Antibody swaps against an ATP-cone protein

The starting design is an antibody Fv that sits against an ATP-cone domain-containing protein from the Patescibacteria group. Its heavy chain (HC) meets a strand and loop near the target's N-terminus, while its light chain (LC) leans on a helix.

Target: MYKVEKKDGTLEDFDRGKIINGAARAGASPEEAEKIADAIETWLPTAAKDNVVNSMVIRTKGLEVFRSLNPEAAAKFESYKKPEA

Starting design: VH: DVQLQESGPSLVKPSQTLSLTCSVTGDSVSKGGWSWIRKFPGNRLEYMGYVNKDDYQRYNPSLKSRISITRDTSKNQYYLDLNSVTTEDTATYYCANFNLEYWGQGTLVTVSA VL: DIVLTQSPATLSVTPGNSVSLSCRASQSISEFLHWYQQKSHESPRLLIKYATELESGIPSRFSGSGSGTDFTLSINSVETEDFGMYFCQQSYVRPLTFGGGTKLEIK

Backbone model:
Amino acid sequence: MYKVEKKDGTLEDFDRGKIINGAARAGASPEEAEKIADAIETWLPTAAKDNVVNSMVIRTKGLEVFRSLNPEAAAKFESYKKPEA
Amino acid sequence: DVQLQESGPSLVKPSQTLSLTCSVTGDSVSKGGWSWIRKFPGNRLEYMGYVNKDDYQRYNPSLKSRISITRDTSKNQYYLDLNSVTTEDTATYYCANFNLEYWGQGTLVTVSA
Amino acid sequence: DIVLTQSPATLSVTPGNSVSLSCRASQSISEFLHWYQQKSHESPRLLIKYATELESGIPSRFSGSGSGTDFTLSINSVETEDFGMYFCQQSYVRPLTFGGGTKLEIK
Repeated sequence: MYKVEKKDGTLEDFDRGKIINGAARAGASPEEAEKIADAIETWLPTAAKDNVVNSMVIRTKGLEVFRSLNPEAAAKFESYKKPEA
Repeated sequence: DVQLQESGPSLVKPSQTLSLTCSVTGDSVSKGGWSWIRKFPGNRLEYMGYVNKDDYQRYNPSLKSRISITRDTSKNQYYLDLNSVTTEDTATYYCANFNLEYWGQGTLVTVSA
Repeated sequence: DIVLTQSPATLSVTPGNSVSLSCRASQSISEFLHWYQQKSHESPRLLIKYATELESGIPSRFSGSGSGTDFTLSINSVETEDFGMYFCQQSYVRPLTFGGGTKLEIK
């Protein structure tokens, strides 16, 4: 089970549903949202250390996939959540 | 204004435990995470680890069982304990917040017989 | 661990001129590269976060660029207070690591 290290050092369980909901709110189709979540989950083992991944690293990976699938929705998603700000 | 200040001994003998305190003002150690970093002679910086609000600790693997980072929310302080020191642990030690935005002034600790 | 290699080790510059400092990562770290300044007898000071974001209160003559493995800190029109050490630091994966530093000194 993977944990997410938040901006303040808080650890939370990885939640695929948060990725799907965020993508959908920005205009991704259900299929696109599932593909983004799948890509993140497949990638997690390569990025995690001791089953922990930084939340901003996950966000950046998700945006990479999102842009490849739906550039307009990805741009809208990016406007909602700014790094560290 | 967040300020951090290290305190503790400047000289520690080999095999002893190096113990440092970081006093925090302008923020609460009951929230977020709190780090220790050290700078060796020759300008090499090493991130040592952190403790967070849930008393979760995460340490640099190079320090494994020798390091302990703890906190006391009633004093608004957090601590570094480094066991079994050698002369190679001689460094300037800094405390800093989780994201390394605010640093203490640093305290030089010399490990010498 | 991710190794950050800074070059040059020392950079001599006359105030008023512009310089660029390099940081190269041993693997892609995306934009998770931060820059610090450390003057003699002071603690490190955050200048740039996430490769390009200028920290609040830092003069606009400082800027950062790059992504992936190659990163640059630029100082436009160096001032006398800019001399000192500069370190890059990655936050892509733990343990967090720092570069070996570049000393910026007066020519």

Numbering is sequential along each chain, and residues without an HC or LC label belong to the target. Every structure and binding outcome here comes from computation rather than experiment. Each mutant is built from and compared with the reference, the best design so far.

Q: HC Gly33 makes a backbone-to-backbone hydrogen bond with Asp8. What does HC p.Gly33Asn do?

A: The mutant ranks far worse, and the model cannot place it reliably. Asparagine is probably too bulky this close to the target's loop.

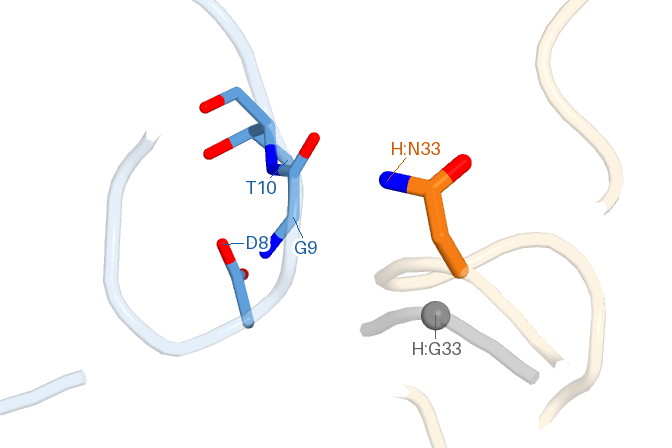
HC p.Gly33Asn near Asp8, Gly9 and Thr10, with the old side chain gray, the new one orange and target residues blue. Throughout, dashed lines are the polar contacts of just the one model drawn; the description keeps to bonds found in a majority of the models.

Q: What about HC p.Gly33Ala, at that same backbone contact with Asp8?

A: Predicted affinity increases, and this becomes the reference. HC Ala33 keeps the hydrogen bond and rests against Gly9, though HC Asn52 and LC Arg94 lose some packing. A methyl group seems to fill a small gap without displacing the backbone.

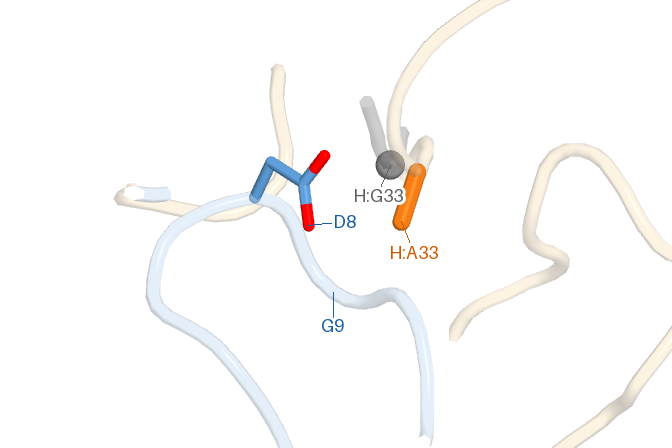
HC p.Gly33Ala with Asp8 and Gly9.

Q: LC Glu31 hydrogen-bonds to Thr60 on the helix. How does LC p.Glu31Lys fare?

A: It ranks better and is carried forward. The lysine only grazes Thr60, so direct contacts do not explain the gain. The charge reversal may suit the surrounding surface.

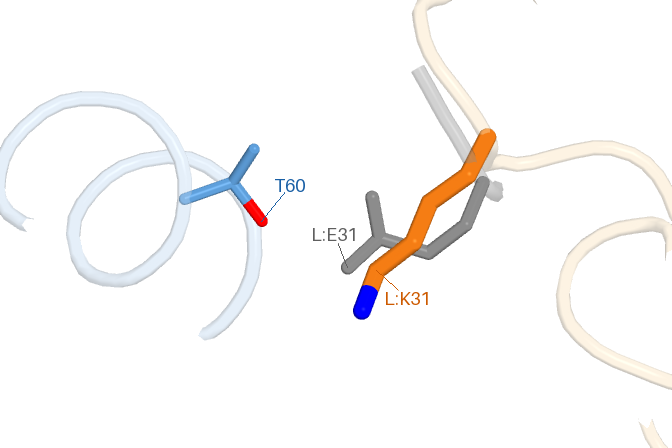
LC p.Glu31Lys with Thr60.

Q: LC Arg94 forms a salt bridge with Glu5, and its backbone hydrogen-bonds to Lys49. What follows from LC p.Arg94Ser?

A: Predicted affinity is about unchanged, and the reference stays. Serine keeps the backbone bond but gives up Glu5. HC Arg58 also pairs with that glutamate and may cover the loss.

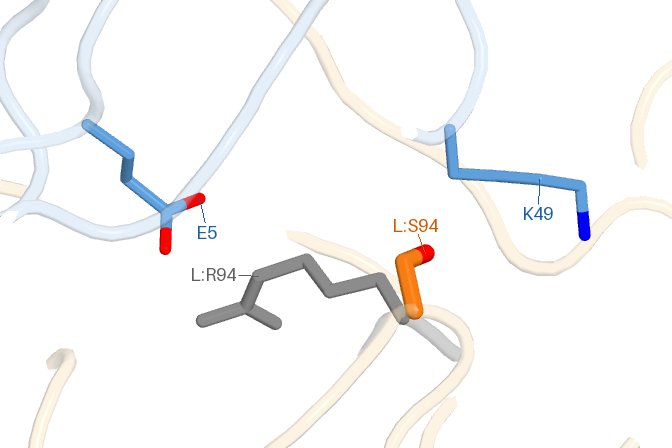
LC p.Arg94Ser with Glu5 and Lys49.

Q: HC Asn99 hydrogen-bonds to the Lys7 backbone, and LC Phe32 lies against Met56, Val57 and Thr60. What happens with HC p.Asn99Ser + LC p.Phe32Trp?

A: The pair is predicted to bind far worse, with no dependable docked structure. Serine might fall short of the loop, or tryptophan might crowd the helix; the effects cannot be separated.

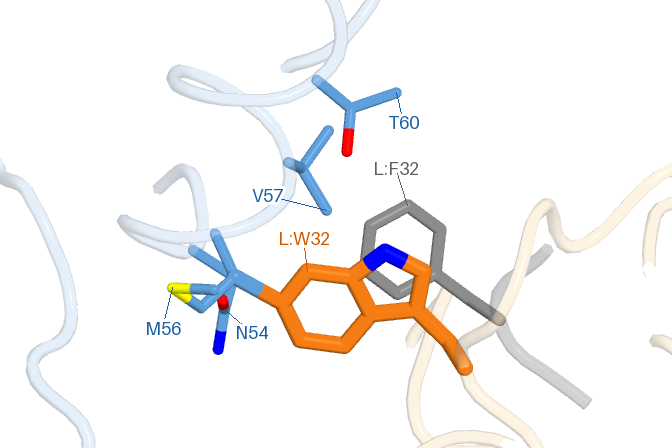
LC p.Phe32Trp with Asn54, Met56, Val57 and Thr60.

Q: HC Tyr56 rests on Leu11. How does HC p.Tyr56Arg compare?

A: The modelled interaction gets weaker. Arginine loses the leucine contact and sits near Lys3, probably trading hydrophobic packing for repulsion between positive charges.

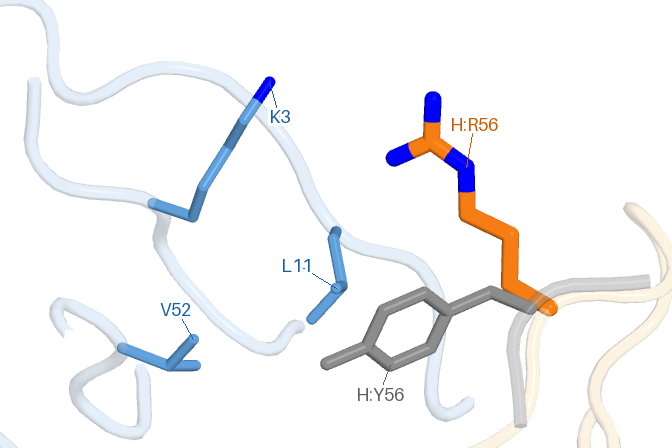
HC p.Tyr56Arg with Lys3, Leu11 and Val52.

Q: HC Ala33 bonds to the Asp8 backbone and touches Gly9. What does HC p.Ala33Val bring?

A: This is a far poorer predicted binder. Valine presses on Asp8, but the backbone bond disappears, HC Tyr50 loses packing on Glu5, and HC Phe98 slips off Lys7 and Asp8. Together with asparagine, it suggests room for a methyl group and little more.

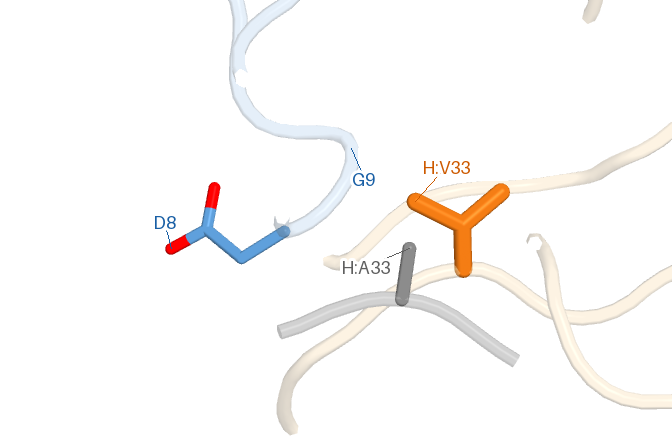
HC p.Ala33Val with Asp8 and Gly9.

Q: HC Arg58 pairs with Glu5, hydrogen-bonds to the Lys49 backbone and touches Val52. HC Phe98 covers Glu5, Lys7, Asp8 and Gly9. How does HC p.Arg58Lys + HC p.Phe98Leu rank?

A: It ranks worse. The lysine pairs with Asp50 instead, and the leucine holds only Asp8. HC Asn52 regains its packing on Gly9, but HC Ala33 loses its backbone bond. Either swap could be unsettling the fit.

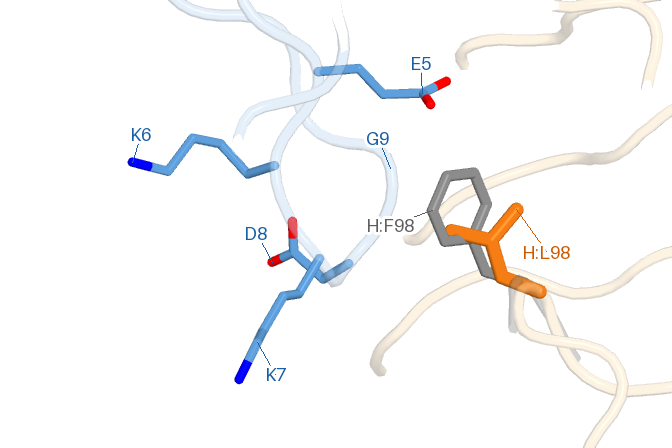
HC p.Phe98Leu with Glu5, Lys6, Lys7, Asp8 and Gly9.

Q: HC Asp54 only brushes Thr10. What is the effect of HC p.Asp54Lys?

A: The modelled interaction gets stronger, making this the reference. The lysine has no persistent target contact. A longer-range benefit from replacing negative charge near the loop bearing Asp8 is possible, but the contacts do not show it.

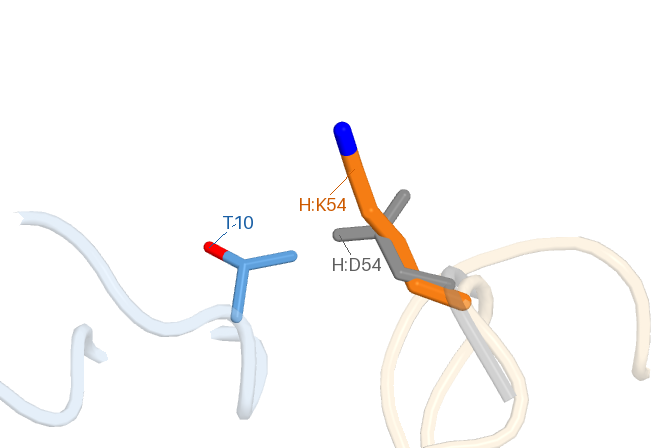
HC p.Asp54Lys with Thr10.

Q: LC Tyr92 lies against Val57. What comes of LC p.Tyr92Leu?

A: Predicted affinity decreases sharply, and the docking becomes uncertain. Leucine is hydrophobic too, so the ring's reach or flat shape probably matters here.

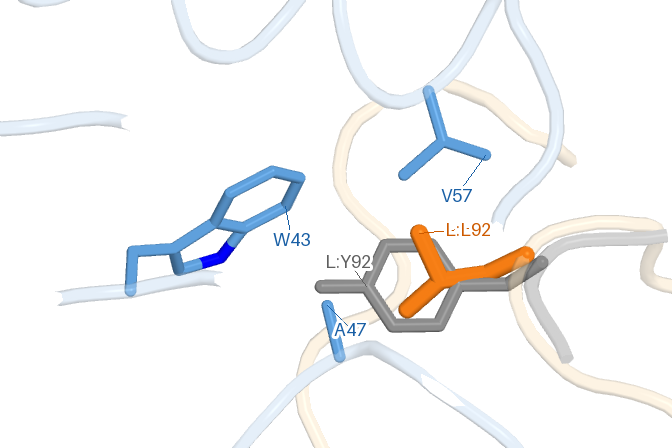
LC p.Tyr92Leu with Trp43, Ala47 and Val57.

Q: HC Arg58 still contacts Glu5, Lys49 and Val52. What does HC p.Arg58Lys do alone?

A: The mutant is predicted to bind far worse. Lysine again abandons those partners for Asp50. Keeping the charge is not enough, and the new pairing may favor a poorer fit. This swap could account for the earlier pair's decline, leaving the effect of HC p.Phe98Leu unresolved.

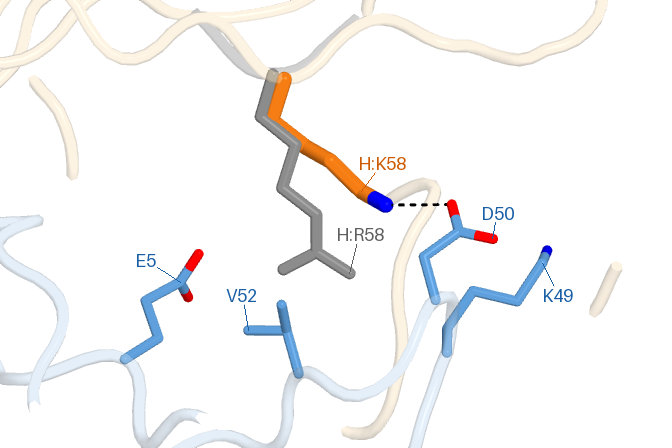
HC p.Arg58Lys with Glu5, Lys49, Asp50 and Val52.

Q: HC Gly32 skims Asp8, while HC Arg58 reaches Glu5, Lys49 and Val52. What about HC p.Gly32Tyr + HC p.Arg58Tyr?

A: This is a better predicted binder, and both swaps join the reference. Neither tyrosine holds a lasting target contact. Instead, HC Lys54 settles on Thr10, the LC Ser91 backbone hydrogen-bonds to Asn54, and LC Arg94 shifts its packing from Glu5 to Lys49 while keeping its salt bridge. The gain may come from this resettling, and neither swap can be credited alone. The HC Arg58 salt bridge is evidently dispensable in this combination.

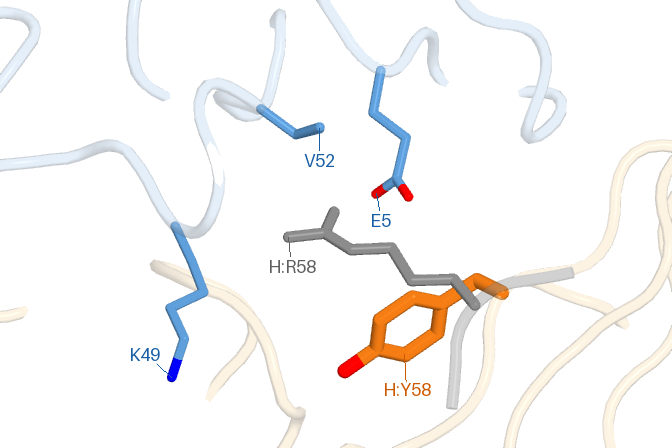
HC p.Arg58Tyr with Glu5, Lys49 and Val52.

Q: LC Arg94 now pairs with Glu5 and lies against Lys49 and Val52. How does LC p.Arg94Gly fare?

A: It ranks far worse. Glycine scarcely reaches Lys49, HC Tyr50 loses its hold on Gly9, and HC Lys54 leaves Thr10. Serine was tolerated while HC Arg58 was present, so the remaining arginine may now be the one anchoring Glu5. Glycine could also loosen the LC loop.

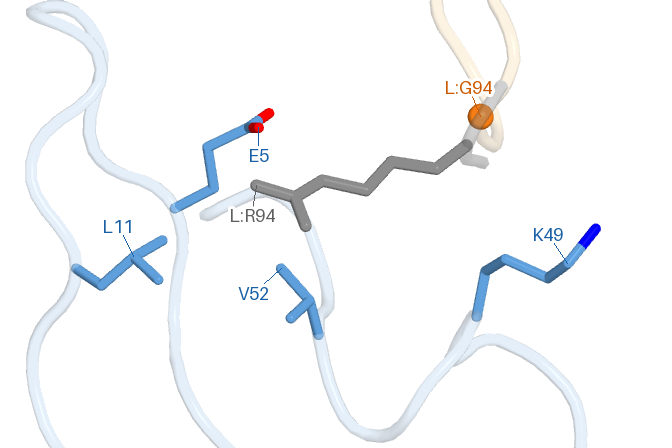
LC p.Arg94Gly with Glu5, Leu11, Lys49 and Val52.

Q: And LC p.Arg94Val, replacing that same partner of Glu5, Lys49 and Val52?

A: The modelled interaction gets much weaker, and no trustworthy arrangement emerges. Valine offers hydrophobic surface but presumably lacks the reach and charge that Glu5 now requires.

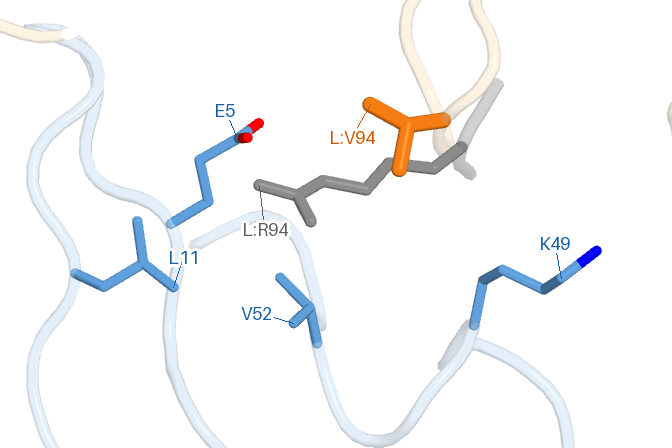
LC p.Arg94Val laid onto the reference's pose, with Glu5, Leu11, Lys49 and Val52.

Q: HC Lys53 forms a salt bridge with Asp8 and touches Thr10, while LC Ser30 grazes Thr60. What results from HC p.Lys53Gln + LC p.Ser30Asn?

A: Predicted affinity decreases steeply. Glutamine hydrogen-bonds to Asp8 and rests against it, and asparagine hydrogen-bonds to Glu64. However, HC Asn52 loses packing on Gly9, HC Lys54 leaves Thr10, and LC Ser91 releases Asn54. Losing the salt bridge is a plausible cause, though neither swap is tested alone.

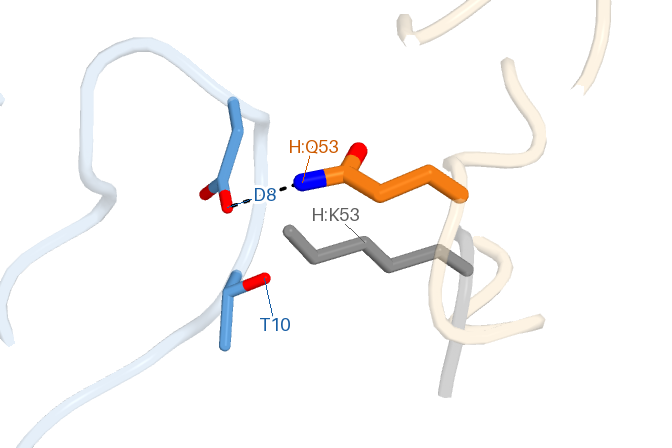
HC p.Lys53Gln with Asp8 and Thr10.

Q: Returning to LC Arg94 and its contacts with Glu5, Lys49 and Val52, what does LC p.Arg94Asp do?

A: It is a much poorer predicted binder, with no reliable placement on the target. Aspartate cannot supply the salt bridge and probably repels Glu5.

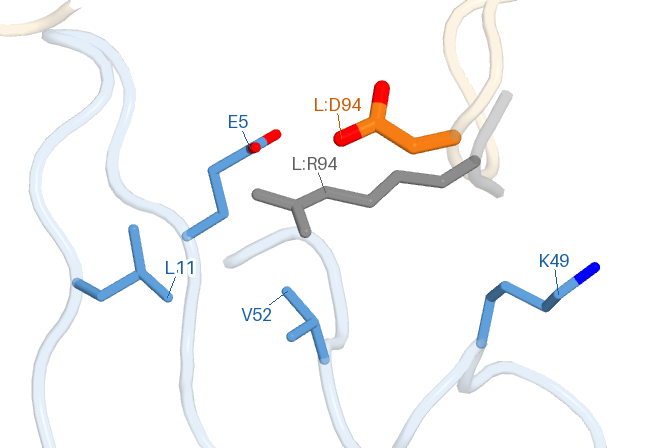
LC p.Arg94Asp laid onto the reference's pose, with Glu5, Leu11, Lys49 and Val52.

Q: LC Tyr50 makes glancing contact with Met56. How does LC p.Tyr50Trp compare?

A: The mutant is predicted to bind worse. Tryptophan finds no stable partner. LC Asp1 gains a salt bridge with Lys49, but HC Asn99 and LC Ser91 lose their hydrogen bonds, and LC Tyr92 comes off Ala47. The larger ring may nudge the whole Fv out of position.

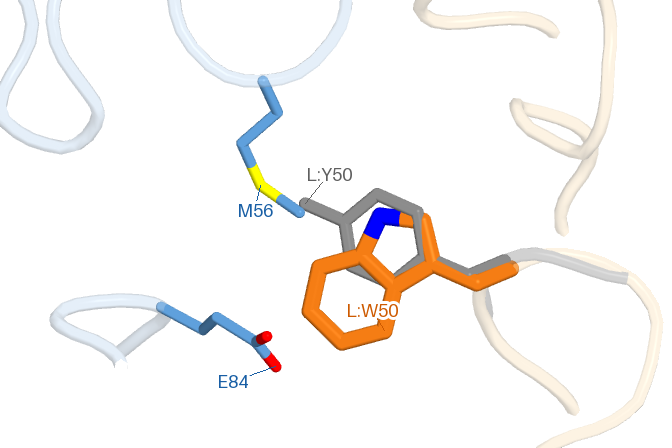
LC p.Tyr50Trp with Met56 and Glu84.

The best design overall carries HC p.Gly32Tyr + HC p.Gly33Ala + HC p.Asp54Lys + HC p.Arg58Tyr + LC p.Glu31Lys. It ranks far better than the start, and its interface is predicted with confidence.

Final design: VH: DVQLQESGPSLVKPSQTLSLTCSVTGDSVSKYAWSWIRKFPGNRLEYMGYVNKKDYQYYNPSLKSRISITRDTSKNQYYLDLNSVTTEDTATYYCANFNLEYWGQGTLVTVSA VL: DIVLTQSPATLSVTPGNSVSLSCRASQSISKFLHWYQQKSHESPRLLIKYATELESGIPSRFSGSGSGTDFTLSINSVETEDFGMYFCQQSYVRPLTFGGGTKLEIK

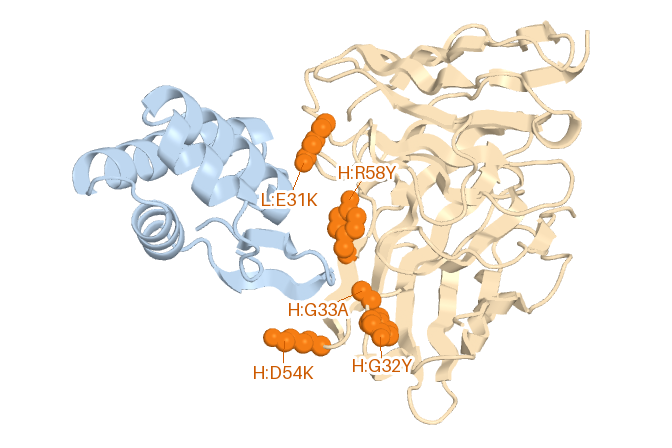
The whole final complex, with the target pale blue, the binder pale orange and side chains that differ from the start as orange spheres.

The predictions favor a close fit around the target's stretch from Glu5 to Thr10. Aromatic HC Tyr50 and HC Phe98 cover it, while polar HC Asn52 and HC Asn99 hydrogen-bond to its backbone. Positive side chains meet its acids: HC Lys53 at Asp8 and LC Arg94 at Glu5. On the helices, the favored design keeps aromatic rings, with LC Phe32 against Met56, Val57 and Thr60, and LC Tyr92 against Ala47 and Val57. Several of these residues are never varied alone, so their case rests mainly on modelled contacts.

The predictions also favor alanine at HC 33, lysine over an acid at HC 54 and LC 31, and tyrosines together at HC 32 and 58. They disfavor side chains larger than alanine at HC 33, arginine at HC 56 near Lys3, lysine at HC 58, leucine at LC 92, tryptophan at LC 50, and giving up LC Arg94 once HC Arg58 is gone.